Q: The target is an antitoxin Xre/MbcA/ParS-like toxin-binding domain-containing protein from Pseudomonadota: MNQPLFNTVSDDYIGFHKEGVKKVVNFLNFHNNEVSKATGQTVKSIRYDERMPRELKERLEEIGNLINLTANYFQGDLEKTTLWFNTRNPLLGDMSPKEMIAFGRYEKLRKFILNAISGIKP

The starting design is an 83-residue minibinder: MDTSKLSKEQKEVLKLLKKKSVDEVVKIVKAAYPNKKDLKKFVKDLDKAADFLMDMPFLSKKEQKIIRMLLQVVFELDIYLDE

Folding the sequences together gives this model.
């Protein structure tokens, strides 16, 4: 389904819609402590099976959608997307996008990415 | 960086980060708040202070580093509190 304004829905480049939200964790190379801070879940509540907490799933889906939008901006280049998420950026207070998510600042990162995408011609 | 809205204790953490590592500051904060309920409240307020500082305009590279170190302190203390 196309989203005509700013292309806020993209292809599932990292595969989390089909294969589950663990694909998001694997893309970021997060340990449980980082997942805990990023999602607001305690370490002991983190699980990826059918008993996964709804809030954990929802937070990881939001992050995964943001990664997919970024990958779409890079024309599906996952290596470039991975590099960008791991590179410190002066416009993000000299933090990487991965660090922003790990410190629980995904909403600030989301706003940054959406603004950057909206300011770039198609 | 305008720290006037931060508590005295929060300002002390920033001062320590100018001279000490994240690990050293984590140890100092744990020692200052041995009761985990008190520590949890302090860490929650410290996290809000970090958020406020991140939104300030015209931060120098040195100030950005201090804020990143502060976020790391909060991260490490949250791990400790979750144990």

Where do they meet?

A: Binder helices 3 and 4 cover a hydrophobic patch formed by target M95, M100 and F103. Around it lie the target's positive K37, R105 and K108, and a loop carrying G93 and D94. All structures and binding outcomes here come from computation rather than measurement.

Q: Take the start as the baseline, meaning the best design so far. What does the first step, K61E+Q64M+Q72R, do?

A: On binder helix 4, K61 grazes target D94, Q64 rests against target G93, and Q72 meets target F103. The variant is predicted to bind much more weakly, and no reliable bound arrangement emerges. Placing a negative charge near D94 may contribute, but the three substitutions cannot be separated.

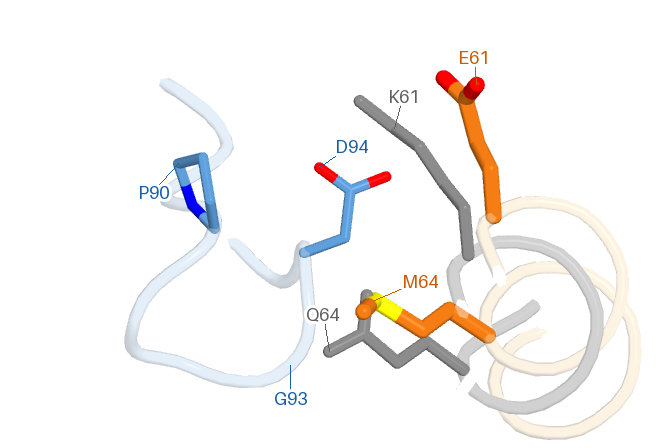
Q64M and K61E are shown near target P90, G93 and D94, with old side chains gray, new ones orange and target residues blue. These views use one predicted model apiece and draw its polar contacts as dashes; a bond that most other predictions lack is treated as absent in the text.

Q: What about K61E+Q64V+L71Y?

A: Besides the two positions facing the target loop, this changes L71, which lies against target M95, F103 and R105. It is predicted to diminish binding sharply, leaving the binder's placement uncertain. Tyrosine might crowd the patch, though either accompanying substitution could be responsible.

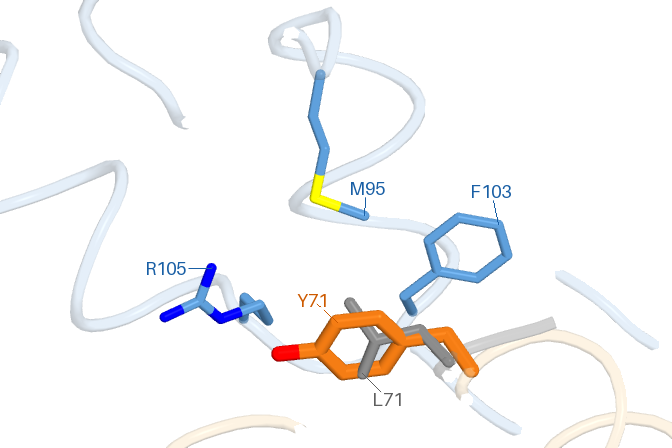
L71Y is shown with target M95, F103 and R105.

Q: And F75M by itself?

A: F75, on helix 4, spans target N33, E34, K37 and F103. With methionine, the design is predicted to bind more weakly. Only the F103 contact survives, suggesting that a broad ring bridges these residues better than a slender, flexible chain.

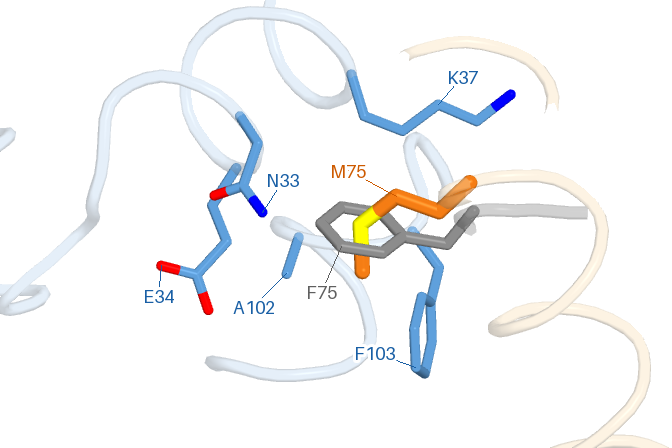
F75M appears among target N33, E34, K37, A102 and F103.

Q: How does Q72E fare?

A: Q72 leans on target F103. Glutamate is predicted to boost binding, so Q72E enters the baseline. E72 touches the same ring, and the contacts do not explain the gain. Extra negative charge may suit a site with several positive residues.

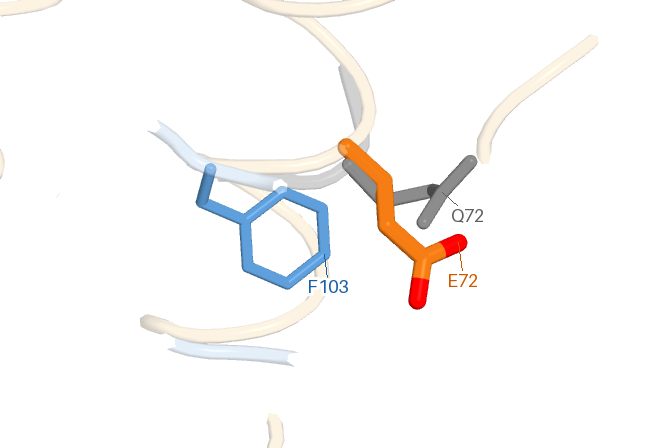
Q72E is drawn beside target F103.

Q: What happens with M54A?

A: M54 reaches from helix 3 to target M100, R105 and K108. Shortening it is predicted to diminish binding greatly. Alanine only brushes R105, and binder D47 loses its bonds to that arginine. Binder D55 gains a salt bridge to R105, while binder E72 comes near the like-charged target E99. Methionine probably fills space that keeps this region seated.

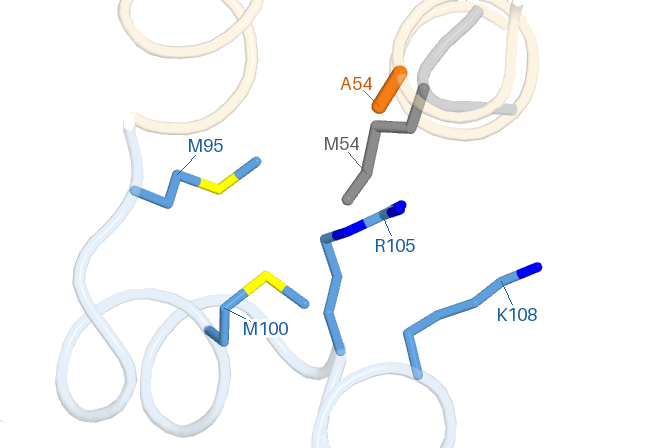
M54A is shown against target M95, M100, R105 and K108.

Q: And L71K+F75V+D78Q?

A: Along helix 4, L71 touches target M95 and F103, F75 stretches from target N33 to F103, and D78 forms a salt bridge with target K37. This combination is predicted to bind far more weakly, with no dependable model of the complex. A buried charge, a missing ring and a lost ion pair are all plausible causes.

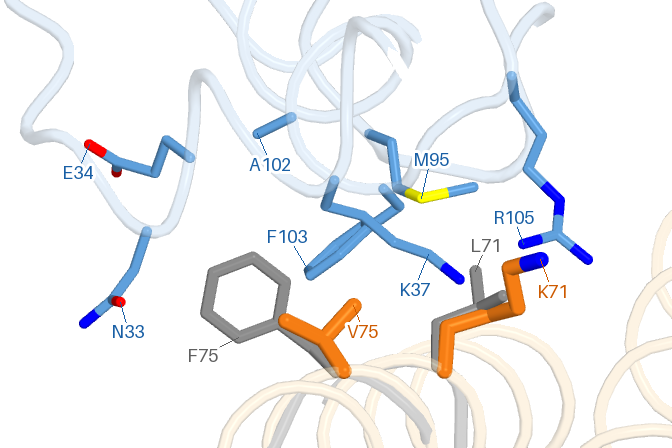
F75V and L71K are overlaid on the earlier design's pose, near target N33, K37, M95, F103 and R105.

Q: What does D51N do?

A: D51, on helix 3, makes a salt bridge with target R105. The asparagine version is predicted to bind much more weakly. It retains a hydrogen bond to R105, but binder D47 loses its bonds there and binder M54 loses target M100. Since size hardly changes, the negative charge likely holds this network together.

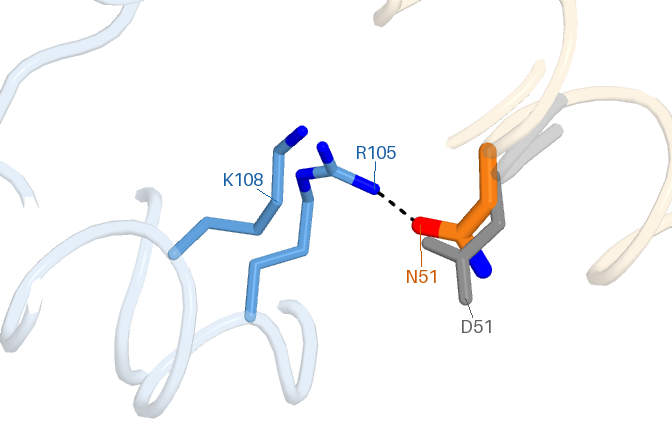
D51N appears with target R105 and K108.

Q: How about V74Q+I79V+D82Y?

A: Toward the end of helix 4, V74 grazes target K37, I79 touches target N33, and D82 meets target T42 while hydrogen bonding to the backbone of target V43. The trio is predicted to diminish binding. Q74 skims target K37 and R105, V79 keeps N33, and Y82 finds no lasting partner. The lost hydrogen bond is a suspect, though this step does not isolate it.

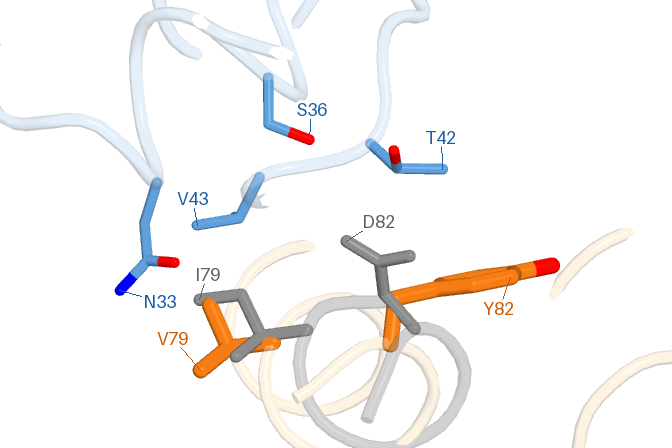
D82Y and I79V are shown near target N33, S36, T42 and V43.

Q: What comes of Q64N?

A: In the baseline, Q64 lies against target G93 and D94. With asparagine, the binder is predicted to bind more tightly, and Q64N joins Q72E in the baseline. N64 keeps both contacts and adds a hydrogen bond to D94, probably because the shorter side chain places its amide better.

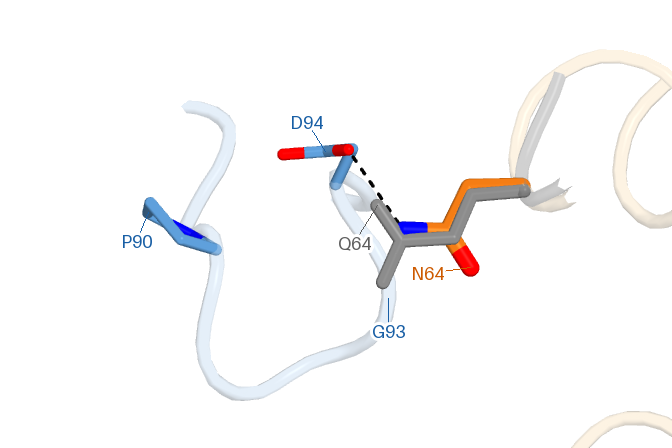
Q64N is drawn with target P90, G93 and D94.

Q: And V43A+F75V+E76D?

A: The binder's V43, on helix 3, and E76, on helix 4, have no consistent target contact, while F75 covers target N33, E34, K37 and F103. These substitutions are predicted to diminish binding severely. V75 reaches K37 and F103 but misses N33 and E34. That echoes F75M, although the other changes could affect the binder's own fold.

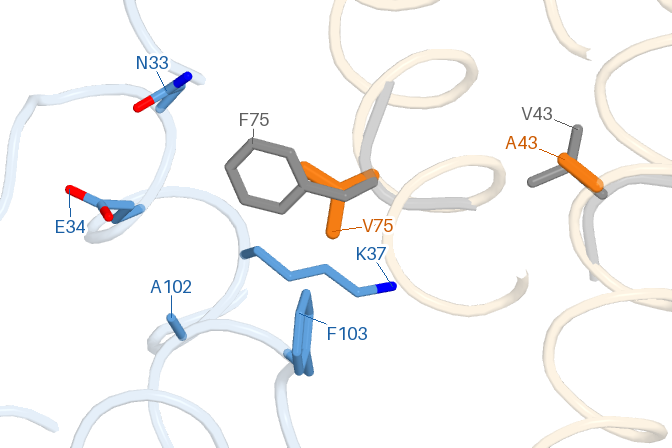
F75V and V43A are shown with target N33, E34, K37, A102 and F103.

Q: What about K27E?

A: K27 sits on helix 2, with no regular partner on the target. Predicted binding is essentially unchanged, and the baseline keeps lysine. Glutamate makes no lasting contact either, which presumably explains why reversing the charge matters little.

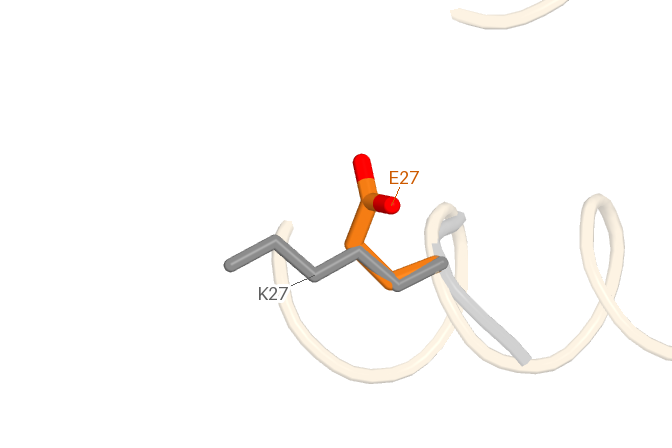
K27E is shown with no target residue close enough to draw.

Q: How does D47I+K61I+N64A turn out?

A: D47, on helix 3, forms salt bridges with target K37 and R105, plus a backbone hydrogen bond to R105. K61 now pairs with target D94, and N64 contacts target G93 and D94. The variant is predicted to bind far more weakly and cannot be placed with confidence. Stripping polar anchors from both helices is a likely cause, with each one's share unknown.

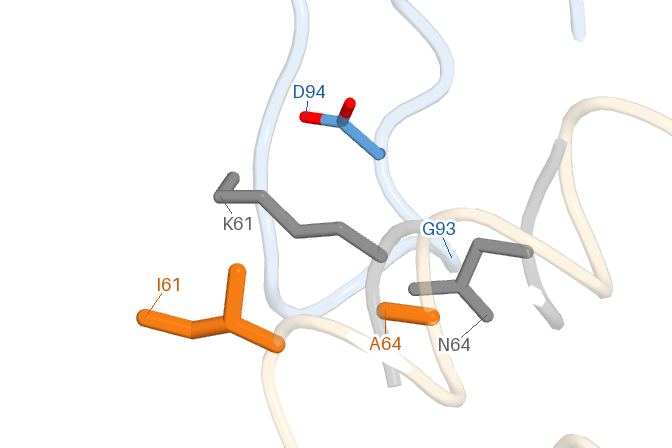
N64A and K61I appear beside target G93 and D94.

Q: And D51E?

A: D51 now forms salt bridges with both target R105 and K108. Glutamate is predicted to bind about as well, and is not carried forward. E51 keeps both bridges, though binder D47 loses its bridge to target K37. Alongside D51N, this suggests that charge matters more than length here.

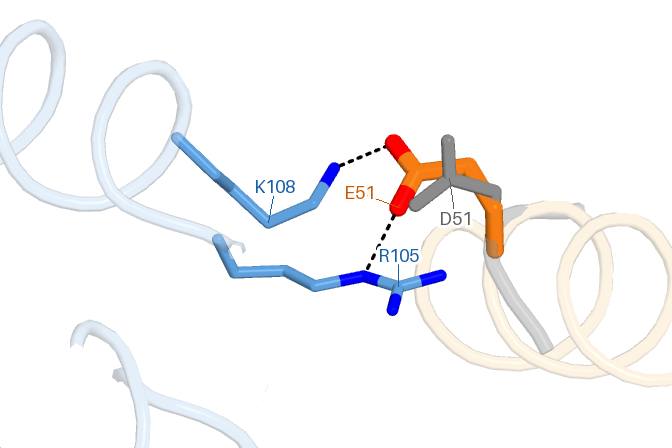
D51E is drawn with target R105 and K108.

Q: What does N64Y do?

A: N64 nestles against target G93 and hydrogen bonds to target D94. Tyrosine is predicted to diminish binding greatly. It touches only G93, so the large ring seems unable to fit against D94 as the small amide does.

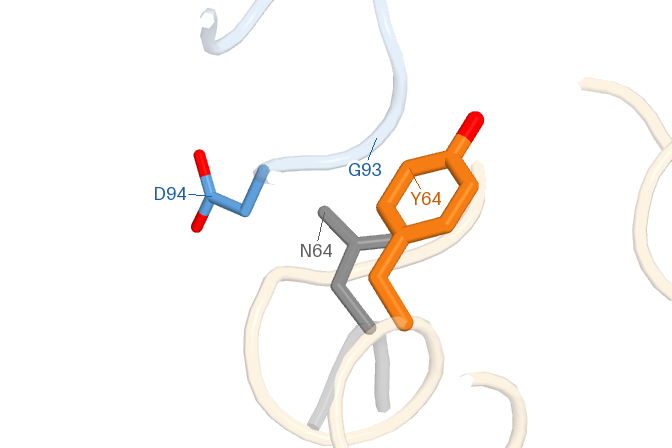
N64Y is shown at target G93 and D94.

Q: What about D82Y alone?

A: D82 engages target T42 and the backbone of target V43. This design is predicted to bind more weakly. Tyrosine holds neither contact, suggesting that aspartate secures the helix end. This substitution could also account for the result of V74Q+I79V+D82Y.

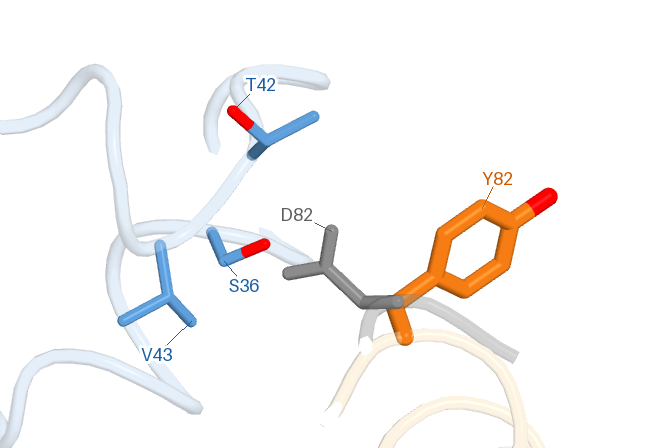
D82Y appears near target S36, T42 and V43.

Q: How does R68M fare?

A: R68, on helix 4, touches target M95 and the like-charged R88, and hydrogen bonds to the backbone of target D94. Predicted binding stays about level, so the baseline retains arginine. Methionine keeps R88 and M95 and adds target E99 and F103. Extra packing and relief from repulsion may offset the lost hydrogen bond.

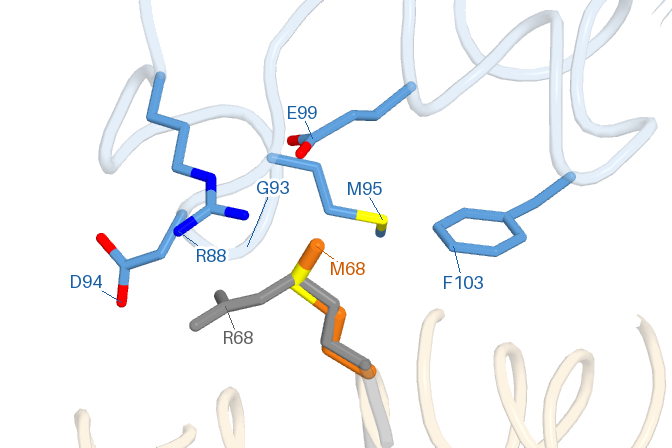
R68M is shown among target R88, D94, M95, E99 and F103.

Q: And D51V+M54E+N64H?

A: D51 pairs with target R105 and K108, M54 touches those and target M95 and M100, and N64 bonds to target D94. Together the substitutions are predicted to diminish binding sharply. V51 scarcely reaches R105, and H64 touches only target G93. E54 bridges to R105 and K108 but leaves both methionines. Binder R68 gains a bridge to D94, while binder D47 loses its backbone bond and binder D82 detaches. The new ion pairs apparently cannot repay these combined losses.

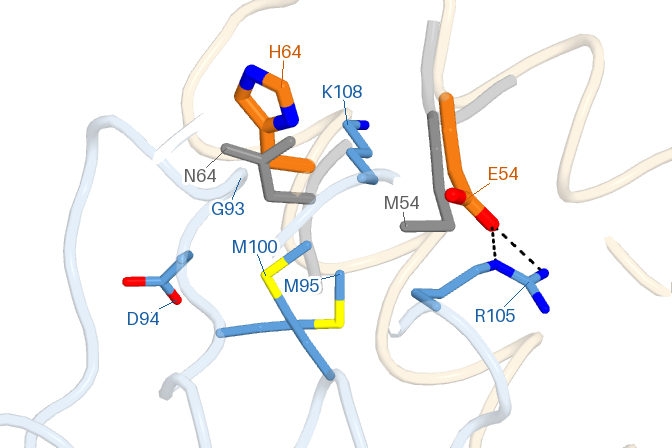
M54E and N64H are drawn with target G93, D94, M95, M100, R105 and K108.

Q: What happens with K18E+K48D+I79V?

A: K18, on helix 1, and K48, on helix 3, make no persistent target contact, and I79 touches target N33. The variant is predicted to bind more tightly and becomes the baseline. V79 still meets N33, and neither new acidic residue engages the target, so the contacts leave the gain unexplained. A more negative binder may be drawn to this positive site, but no single substitution can take the credit.

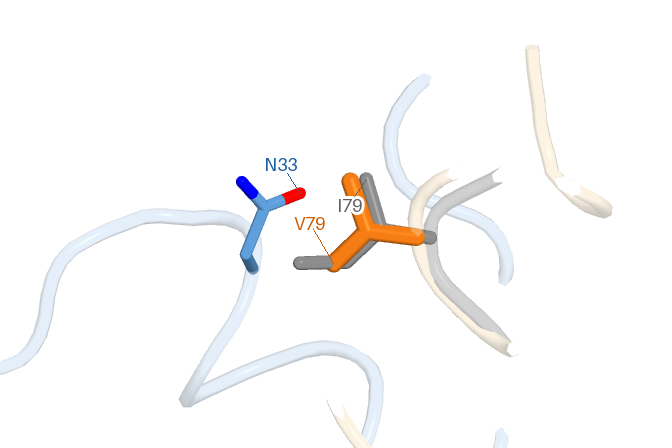
I79V is shown beside target N33.

Q: Which design is best overall?

A: The one carrying K18E+K48D+Q64N+Q72E+I79V. It is predicted to bind much more tightly than the start, with a confidently modelled interface.

Its sequence is: MDTSKLSKEQKEVLKLLEKKSVDEVVKIVKAAYPNKKDLKKFVKDLDDAADFLMDMPFLSKKENKIIRMLLEVVFELDVYLDE

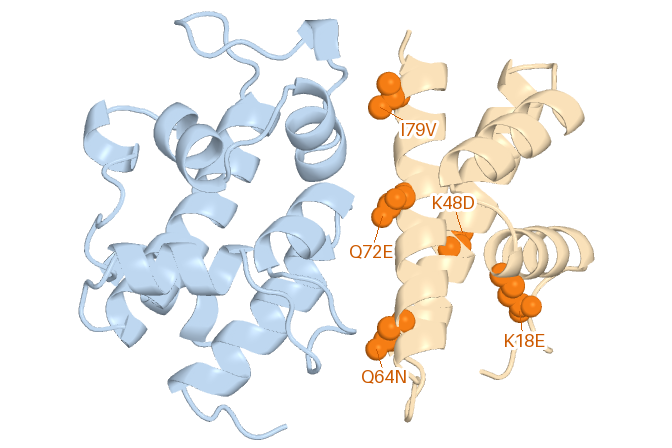
The final complex shows the target in pale blue and the binder in pale orange, with side chains that differ from the start as orange spheres.

Q: What does this target want from a binder?

A: The predictions favor a hydrophobic center edged with acidic residues. Binder M54 supplies a long nonpolar chain against target M95 and M100, L71 covers target M95 and F103, and F75 spreads an aromatic ring from target F103 to N33.

Around them, binder D47, D51, D55 and D78 pair with the target's K37, R105 and K108. The evidence is clearest at position 51, where either acid serves but the neutral amide does not. At the edges, the models prefer a small amide at binder position 64, facing target D94 alongside binder K61, and aspartate over tyrosine at position 82. Glutamate beats glutamine at 72, and 68 accepts arginine or methionine.

The predictions argue against shrinking binder residues 54 or 75, neutralizing 51, or placing bulky rings at 64 or 82, where short polar side chains make the hydrogen bonds.